# Side-chain replacements in an antibody Fv modelled against YcfA

A binder at this site must cover hydrophobic helical side chains while accommodating the acidic, basic and backbone groups around them. The target is the RNA binding protein YcfA, of the HicA-like mRNA interferase family. All complexes are modelled, and the outcomes drawn from them are predictions, not measurements.

Target sequence: MPNPFPSLKAKQMLAVLLSLGYEERARRGSHRKLVCEGRPPLTFAFHDGVSLAPGVVKDILVKQVGLDIEEALKVVRGDD

Starting Fv: VH: QVQLVQSGAEVKKPGSSVKVSCKASGYTSNIDIISWVRQAPGQGLEWIGGINSVLDKTNYNAKFQGRVTITVDKSTTTAYMELSSLRSEDTAVYFCARIPILGGDKPKGVWGQGTTVTVSS VL: DIQMTQSPSSLSASVGDRVTITCKASQSVSYGLAWYQQKPGKAPKFLIYAADMLLSGVPDRFSGSGSGTDFTLTISSLQPEDFATYFCQQANRPSFTFGQGTKLEIK

Predicted complex (target, then binder):
């Protein structure tokens, strides 16, 4: 039941997606559309200074990017 | 903690190839995003390409497309950059770097020590 | 490719000065902008990612700002160890190009 994913700031999530090879398309409103060759496009709400809840972080990486939970956790755990 | 150790200096003739290795040690299996950068004598930094093992993507600077191959051997935690058809203008220090991709409070990045490649005509 | 242009190309400053270096992208890179410090004969050092997020071990006298095309690195009170060359790099999409560098010299 406990979600093992951390909360991330929206800028951190964007940086993670860019580092994974996603590219940002022209944005509309608060939503950022990102694309990656060979994967479905994804979107998420971006507000500067706002953190994404753990469930949102998991949804982006597991459902939208399509990573296994183990790989998704490696992506967000960091060097720490 | 985490270190990237690169292979030693190389002296090459024009037209040949060089393969530089970049081995991660200390911090475990975190060789998932590796970037390669070079610096010619007295010049700035130039991005060569990178490999993202999480998404199995490799990207190259268009300048090097067709001459460079970047790979990772996960079993030895070693990344490789091979540059073919060498020219004198490829003389540079070649760096690998593990890109910090993360959510922690203050993520860390790590650079290799650099590998000098000299292409003498 | 997205061209990254730094200003100034070099600058002289004294210990204690506030220093500002700018980086302009030819197209929007959103917040995908990193800053690096490099001393002669050494590998570069990561300073800032995502325009304003400091890497581990980077002193808080360093700060970044900006989004889109215009970015700034600021050193609030220059220290002797800060004399180096500084590079920006766009990290939004391949090719991940660097600016030409800004050499910060002791006055």
């Amino acid at each position: 039941m406990p979600n093992p994913f951390p909360s991330l700031k929206a800028k951190q999530m964007l940086a993670v997606l860019l580092s994974l090879g996603y590219e940002e398309r022209a944005r509309r409103g608060s939503h950022r559309k990102l694309v990656c060759e060979g994967r479905p496009p994804l979107t998420f709400a971006f507000h500067d200074g706002v953190s994404l809840a753990p469930g949102v972080v998991k949804d982006i990486l597991v459902k939208q990017v399509g990573l296994d939970i183990e790989e998704a956790l490696k992506v967000v755990r960091g060097d720490d | 903690q985490v270190q990237l150790v690169q292979s030693g200096a190389e002296v090459k003739k024009p037209g040949s190839s060089v393969k530089v290795s970049c081995k991660a040690s200390g911090y475990t299996s975190n060789i998932d995003i590796i970037s390669w950068v070079r610096q010619a004598p007295g010049q700035g930094l130039e991005w060569i390409g990178g490999i993202n093992s999480v998404l199995d993507k490799t990207n190259y600077n268009a300048k090097f497309q067709g001459r460079v191959t970047i790979t990772v051997d996960k079993s030895t935690t070693t990344a490789y950059m091979e540059l073919s058809s060498l020219r004198s203008e490829d003389t540079a220090v070649y760096f690998c770097a593990r890109i910090p991709i993360l959510g922690g409070d203050k993520p860390k990045g790590v650079w290799g020590q650099g590998t000098t490649v000299t292409v003498s005509s | 490719d997205i061209q990254m242009t730094q200003s100034p190309s070099s600058l002289s400053a004294s210990v204690g000065d506030r220093v500002t270096i700018t980086c302009k992208a030819s197209q929007s890179v959103s917040y995908g902008l990193a800053w690096y410090q490099q001393k002669p004969g050494k590998a570069p050092k990561f300073l800032i990612y995502a325009a304003d997020m400091l890497l581990s071990g980077v002193p808080d006298r360093f700060s970044g700002s900006g989004s889109g095309t215009d970015f700034t690195l600021t050193i609030s009170s220059l220290q002797p160890e800060d004399f180096a060359t500084y590079f920006c790099q766009q990290a939004n999409r391949p090719s991940f190009t660097f600016g030409q560098g800004t050499k910060l010299e002791i006055k």

Residues are numbered sequentially along each chain, not by an antibody scheme. Each trial alters the reference, the best design so far, which is initially the starting Fv.

## 1. Heavy-chain G103L

Heavy-chain G103L, in CDR-H3, leaves predicted binding about the same. Glycine grazes target Leu8 and Val76, whereas leucine rests against target Leu8 and Gln12. The added packing brings no evident benefit, so glycine stays.

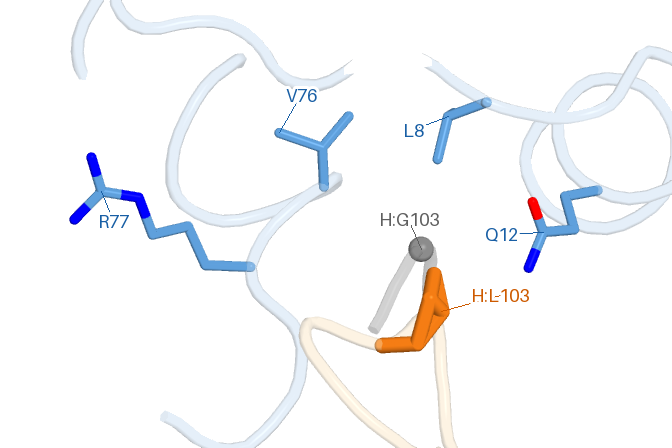
Heavy-chain G103L, with the old residue gray, the new side chain orange, and target Leu8, Gln12, Val76 and Arg77 blue. Here and below, any dashes link polar atoms that lie close in one sampled model; some don't hold up in repeat predictions, and the text doesn't count them.

## 2. Light-chain D52N

Light-chain D52N, in CDR-L2, ranks level with the reference and is not kept. Aspartate packs against target Lys11 and forms a salt bridge with it, while asparagine makes only marginal contact. The charge therefore seems dispensable when a similar polar group takes its place.

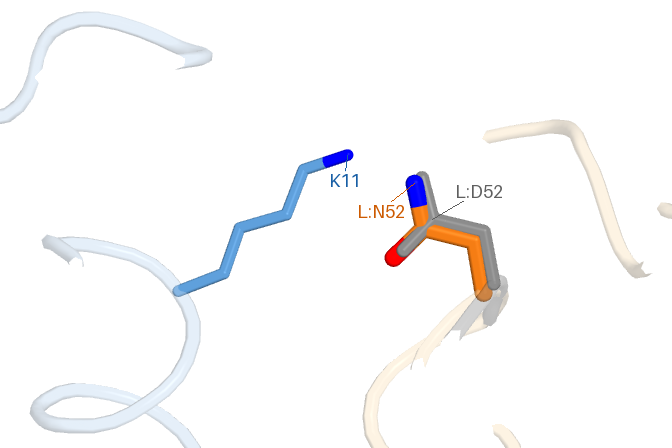
Light-chain D52N beside target Lys11.

## 3. Heavy-chain L55R

Heavy-chain L55R, in CDR-H2, is predicted to destabilize the complex. Leucine lies against target Leu20, Tyr22 and Arg39, but the arginine variant cannot be placed reliably. A positive charge probably suits this partly hydrophobic patch poorly, especially next to another arginine. Leucine is retained.

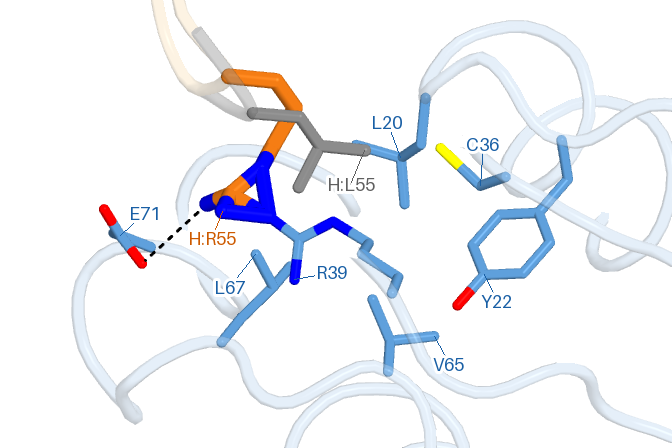
Heavy-chain L55R among target residues including Leu20, Tyr22 and Arg39.

## 4. Heavy-chain I33V

Heavy-chain I33V, in CDR-H1, comes out ahead in the prediction and becomes the reference. Isoleucine packs against target Ser19, which valine, one carbon smaller, hardly reaches. Elsewhere, heavy-chain Gly103 gains a backbone-to-backbone hydrogen bond with target Val76. The benefit may reflect a small shift in pose more than any preference for valine.

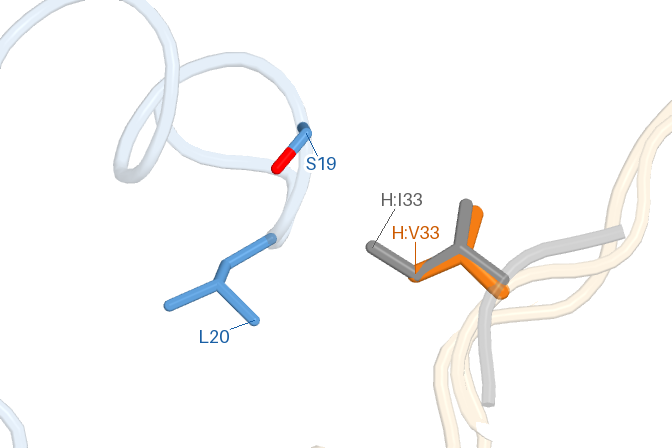
Heavy-chain I33V near target Ser19 and Leu20.

## 5. Heavy-chain N52D

With heavy-chain N52D, in CDR-H2, predicted binding is far weaker. Asparagine contacts target Leu20 and hydrogen-bonds to its backbone; the variant yields no dependable pose. Aspartate is similar in shape but cannot donate a side-chain hydrogen bond, and its charge is plausibly costly near backbone carbonyls. The reference stands.

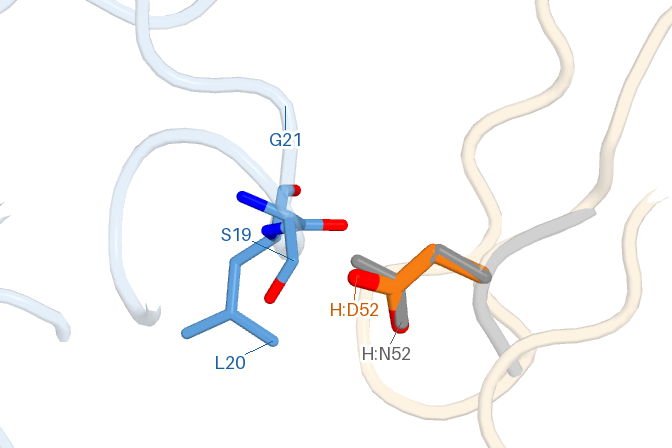
Heavy-chain N52D laid onto the earlier design's pose, with target Ser19, Leu20 and Gly21.

## 6. Heavy-chain L102M

Heavy-chain L102M, in CDR-H3, ranks lower and is dropped. Leucine sits on the helical target residues Ala15 and Val16, while the methionine model is too uncertain to assign contacts. Both side chains are hydrophobic, so leucine's branched, less flexible shape may be what matters.

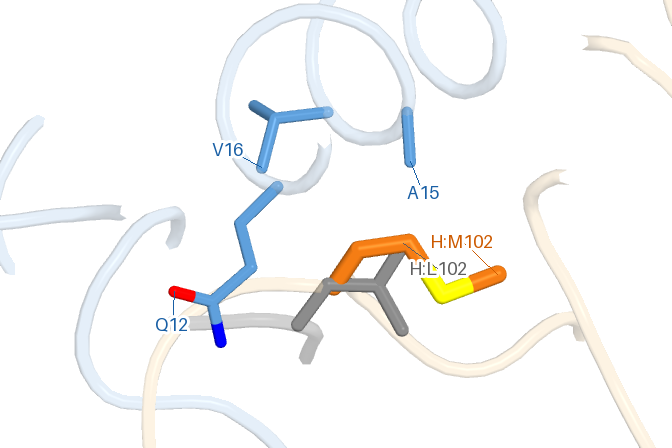
Heavy-chain L102M with target Gln12, Ala15 and Val16.

## 7. Light-chain S30L

Light-chain S30L, in CDR-L1, comes out far behind in the prediction. Serine hydrogen-bonds to target Arg32, and the variant has no trustworthy placement. Leucine's side chain cannot accept that bond and would probably leave a charged group facing hydrocarbon. Serine remains.

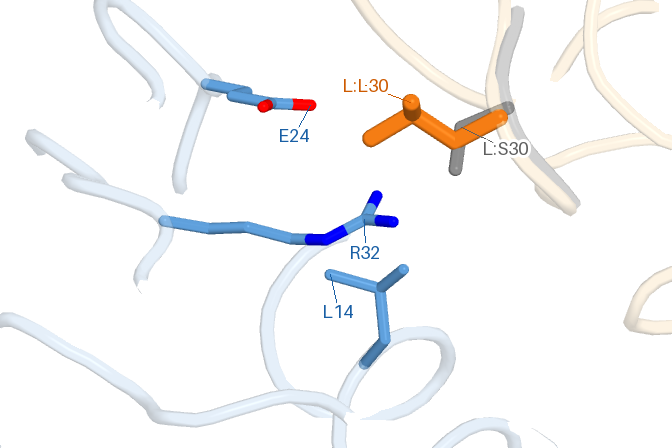
Light-chain S30L near target Leu14, Glu24 and Arg32.

## 8. Heavy-chain D32L

Heavy-chain D32L, in CDR-H1, is predicted to stabilize the complex. Aspartate has no persistent target contact, whereas leucine leans on target Lys74, presumably along its aliphatic stem. Light-chain Ala50 also gains packing against target Lys11. Either contact, or removal of the charge, could contribute. The replacement joins I33V in the reference.

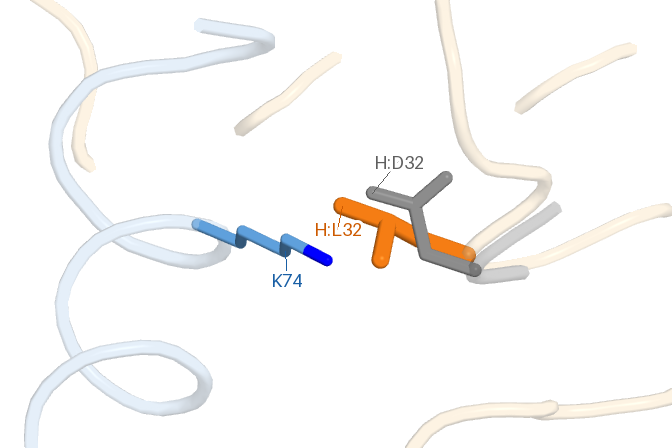
Heavy-chain D32L beside target Lys74.

## 9. Heavy-chain V33I

Heavy-chain V33I, which restores the starting residue, makes no clear difference to the ranking. Isoleucine recovers the packing against target Ser19 that valine largely lacks. Heavy-chain Ile31 takes over from Leu32 against target Lys74, and light-chain Tyr49 loses a hydrogen bond to target Gln12. Valine stays, although its earlier advantage appears to depend on context.

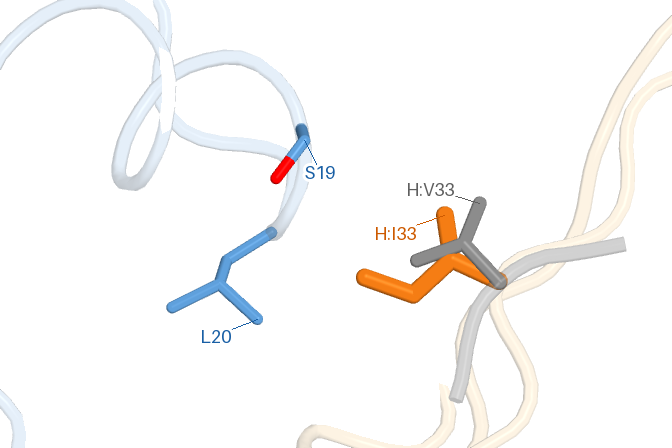
Heavy-chain V33I with target Ser19 and Leu20.

## 10. Heavy-chain I101W

Predicted binding is stronger with heavy-chain I101W, in CDR-H3. Isoleucine contacts target Val75, Val76 and Gly78. Tryptophan instead covers target Ala15 and Ser19 and hydrogen-bonds to the serine. These small helical residues likely leave room for a broad ring with a polar NH group. Heavy-chain Leu32 loses its contact with target Lys74, but I101W is carried forward.

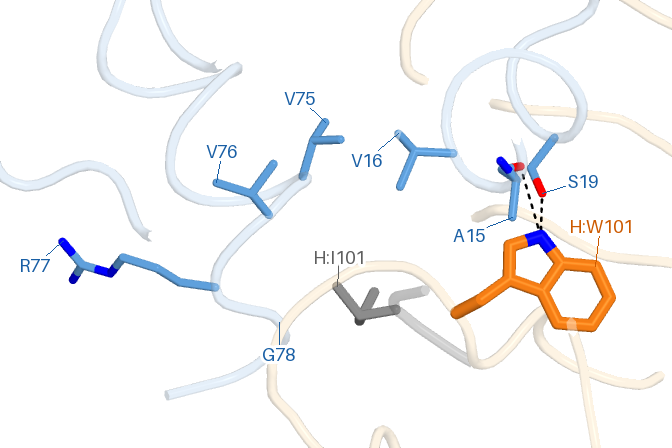
Heavy-chain I101W among target residues including Ala15, Ser19, Val75, Val76 and Gly78.

## 11. Light-chain A91F

Light-chain A91F, in CDR-L3, ranks lower and is set aside. Both side chains only brush target Leu18, so local contacts do not explain the result. Elsewhere, light-chain Tyr49 loses its hydrogen bond to target Gln12, light-chain Met53 leaves target Lys9, and light-chain Arg93 approaches the similarly charged target Arg25. These shifts may outweigh a new hydrogen bond between heavy-chain Ser29 and target Asp79.

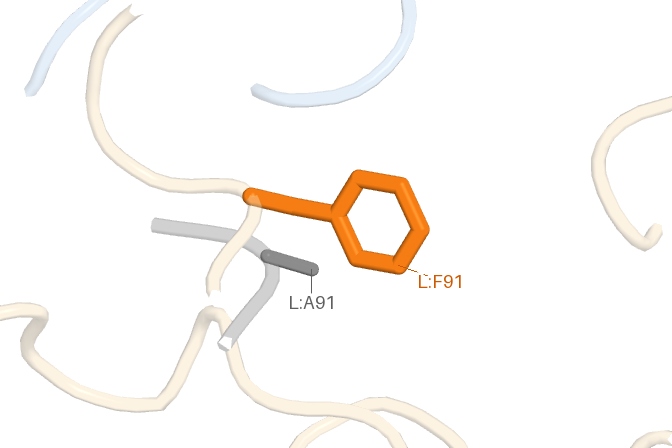
Light-chain A91F, with no target residue close enough to be drawn.

## 12. Light-chain D52L

Light-chain D52L is predicted to destabilize the complex greatly. Leucine keeps aspartate's packing against target Lys11 but loses the salt bridge, while heavy-chain Asn52 gains a hydrogen bond to the backbone of target Ser19. Since uncharged asparagine is tolerated in trial 2, the likelier cost is a nonpolar group beside the lysine's charge. Aspartate is retained.

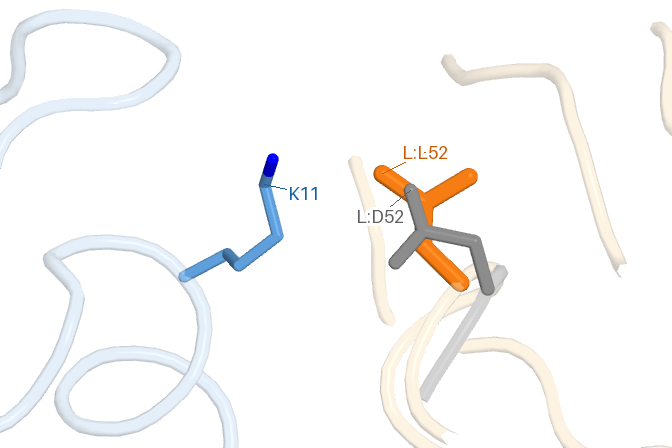
Light-chain D52L beside target Lys11.

## 13. Heavy-chain V33I

Heavy-chain V33I, now alongside I101W, again ranks about even with the reference. Valine's faint contact with target Ser19 becomes fuller packing with isoleucine, to no apparent advantage. The position seems to accept either residue, and valine stays.

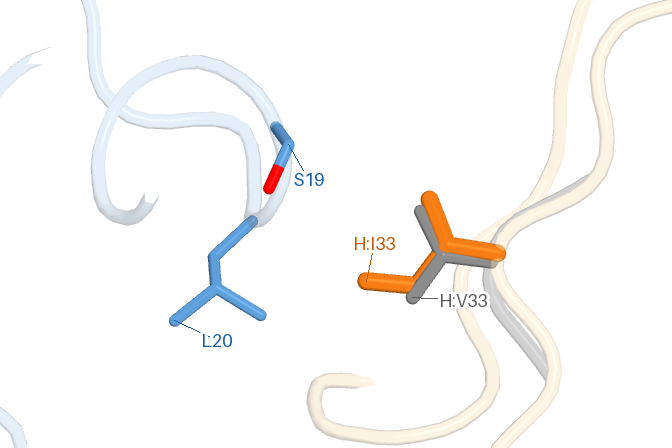
Heavy-chain V33I near target Ser19 and Leu20.

## 14. Heavy-chain N52A

Predicted binding is essentially unchanged by heavy-chain N52A, which is not adopted. Alanine still packs against target Leu20 but gives up the hydrogen bond to its backbone. Heavy-chain Val54 trades target Leu20 and Val75 for Glu71, and heavy-chain Leu32 regains target Lys74. This tolerance suggests that the penalty in trial 5 arises mainly from charge, not from the missing bond.

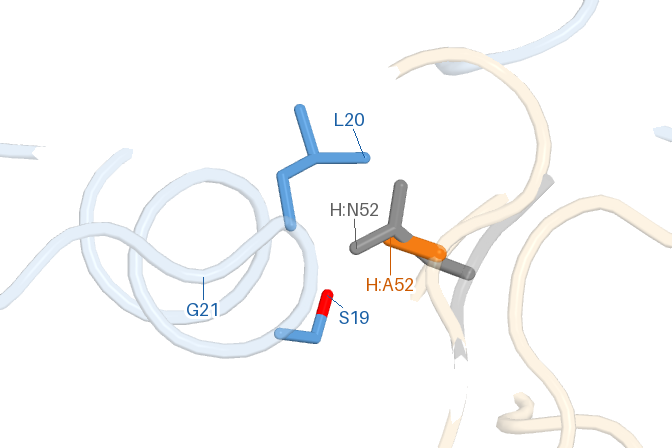
Heavy-chain N52A with target Ser19, Leu20 and Gly21.

## 15. Light-chain S30H

Light-chain S30H comes out level in the prediction, leaving the reference in place. Histidine preserves serine's hydrogen bond to target Arg32, and heavy-chain Val2 gains contact with target Asp79. Set beside trial 7, this implies that hydrogen bonding matters more here than small size.

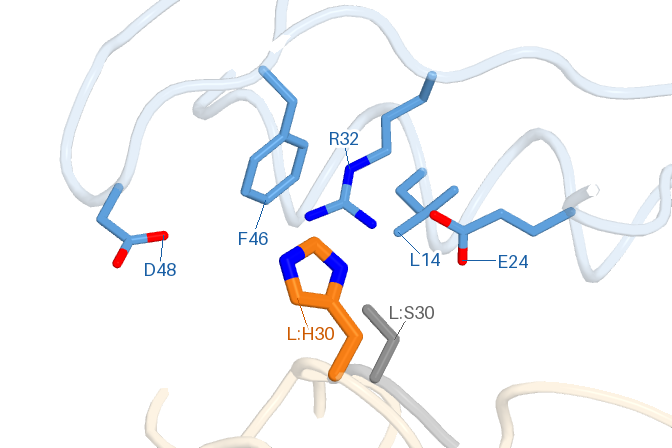
Light-chain S30H among target residues including Glu24, Arg32 and Phe46.

## The resulting design and its interface

The best design carries heavy-chain D32L/I33V/I101W and ranks far higher than the start. Its modelled interface is of moderate confidence.

Final Fv: VH: QVQLVQSGAEVKKPGSSVKVSCKASGYTSNILVISWVRQAPGQGLEWIGGINSVLDKTNYNAKFQGRVTITVDKSTTTAYMELSSLRSEDTAVYFCARIPWLGGDKPKGVWGQGTTVTVSS VL: DIQMTQSPSSLSASVGDRVTITCKASQSVSYGLAWYQQKPGKAPKFLIYAADMLLSGVPDRFSGSGSGTDFTLTISSLQPEDFATYFCQQANRPSFTFGQGTKLEIK

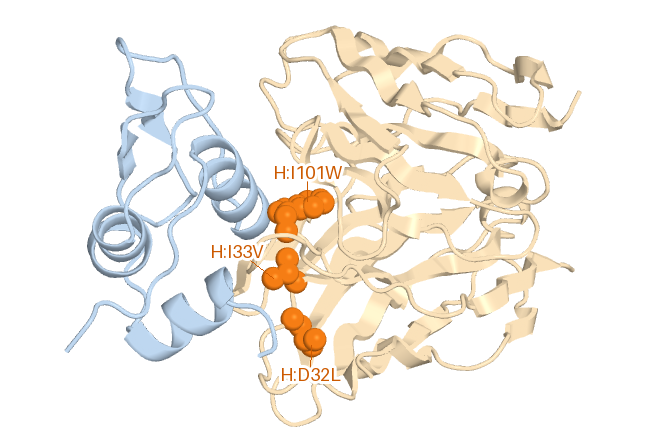
The final complex, with the target pale blue, the binder pale orange and side chains that differ from the start as orange spheres.

In the heavy chain, the predictions favor hydrophobic cover for the target helices: Trp101 on target Ala15 and Ser19, Leu102 on target Val16, and Val54 and Leu55 around target Leu20. The backbones of heavy-chain Gly103 and Gly104 hydrogen-bond to target Val76, and heavy-chain Arg98 pairs with target Asp79. Heavy-chain position 32 favors leucine over aspartate, though without a lasting contact. Position 33 accepts valine or isoleucine, and position 52 asparagine or alanine.

In the light chain, Tyr31, Tyr49, Ala50 and Met53 pack around target Lys11 and Gln12. The predictions also favor polar partners for the target's basic groups: serine or histidine at light-chain position 30 for Arg32, and aspartate or asparagine at light-chain position 52 for Lys11. They weigh most heavily against leucine at either site and aspartate at heavy-chain position 52. They also disfavor heavy-chain Arg55 and Met102, and light-chain Phe91.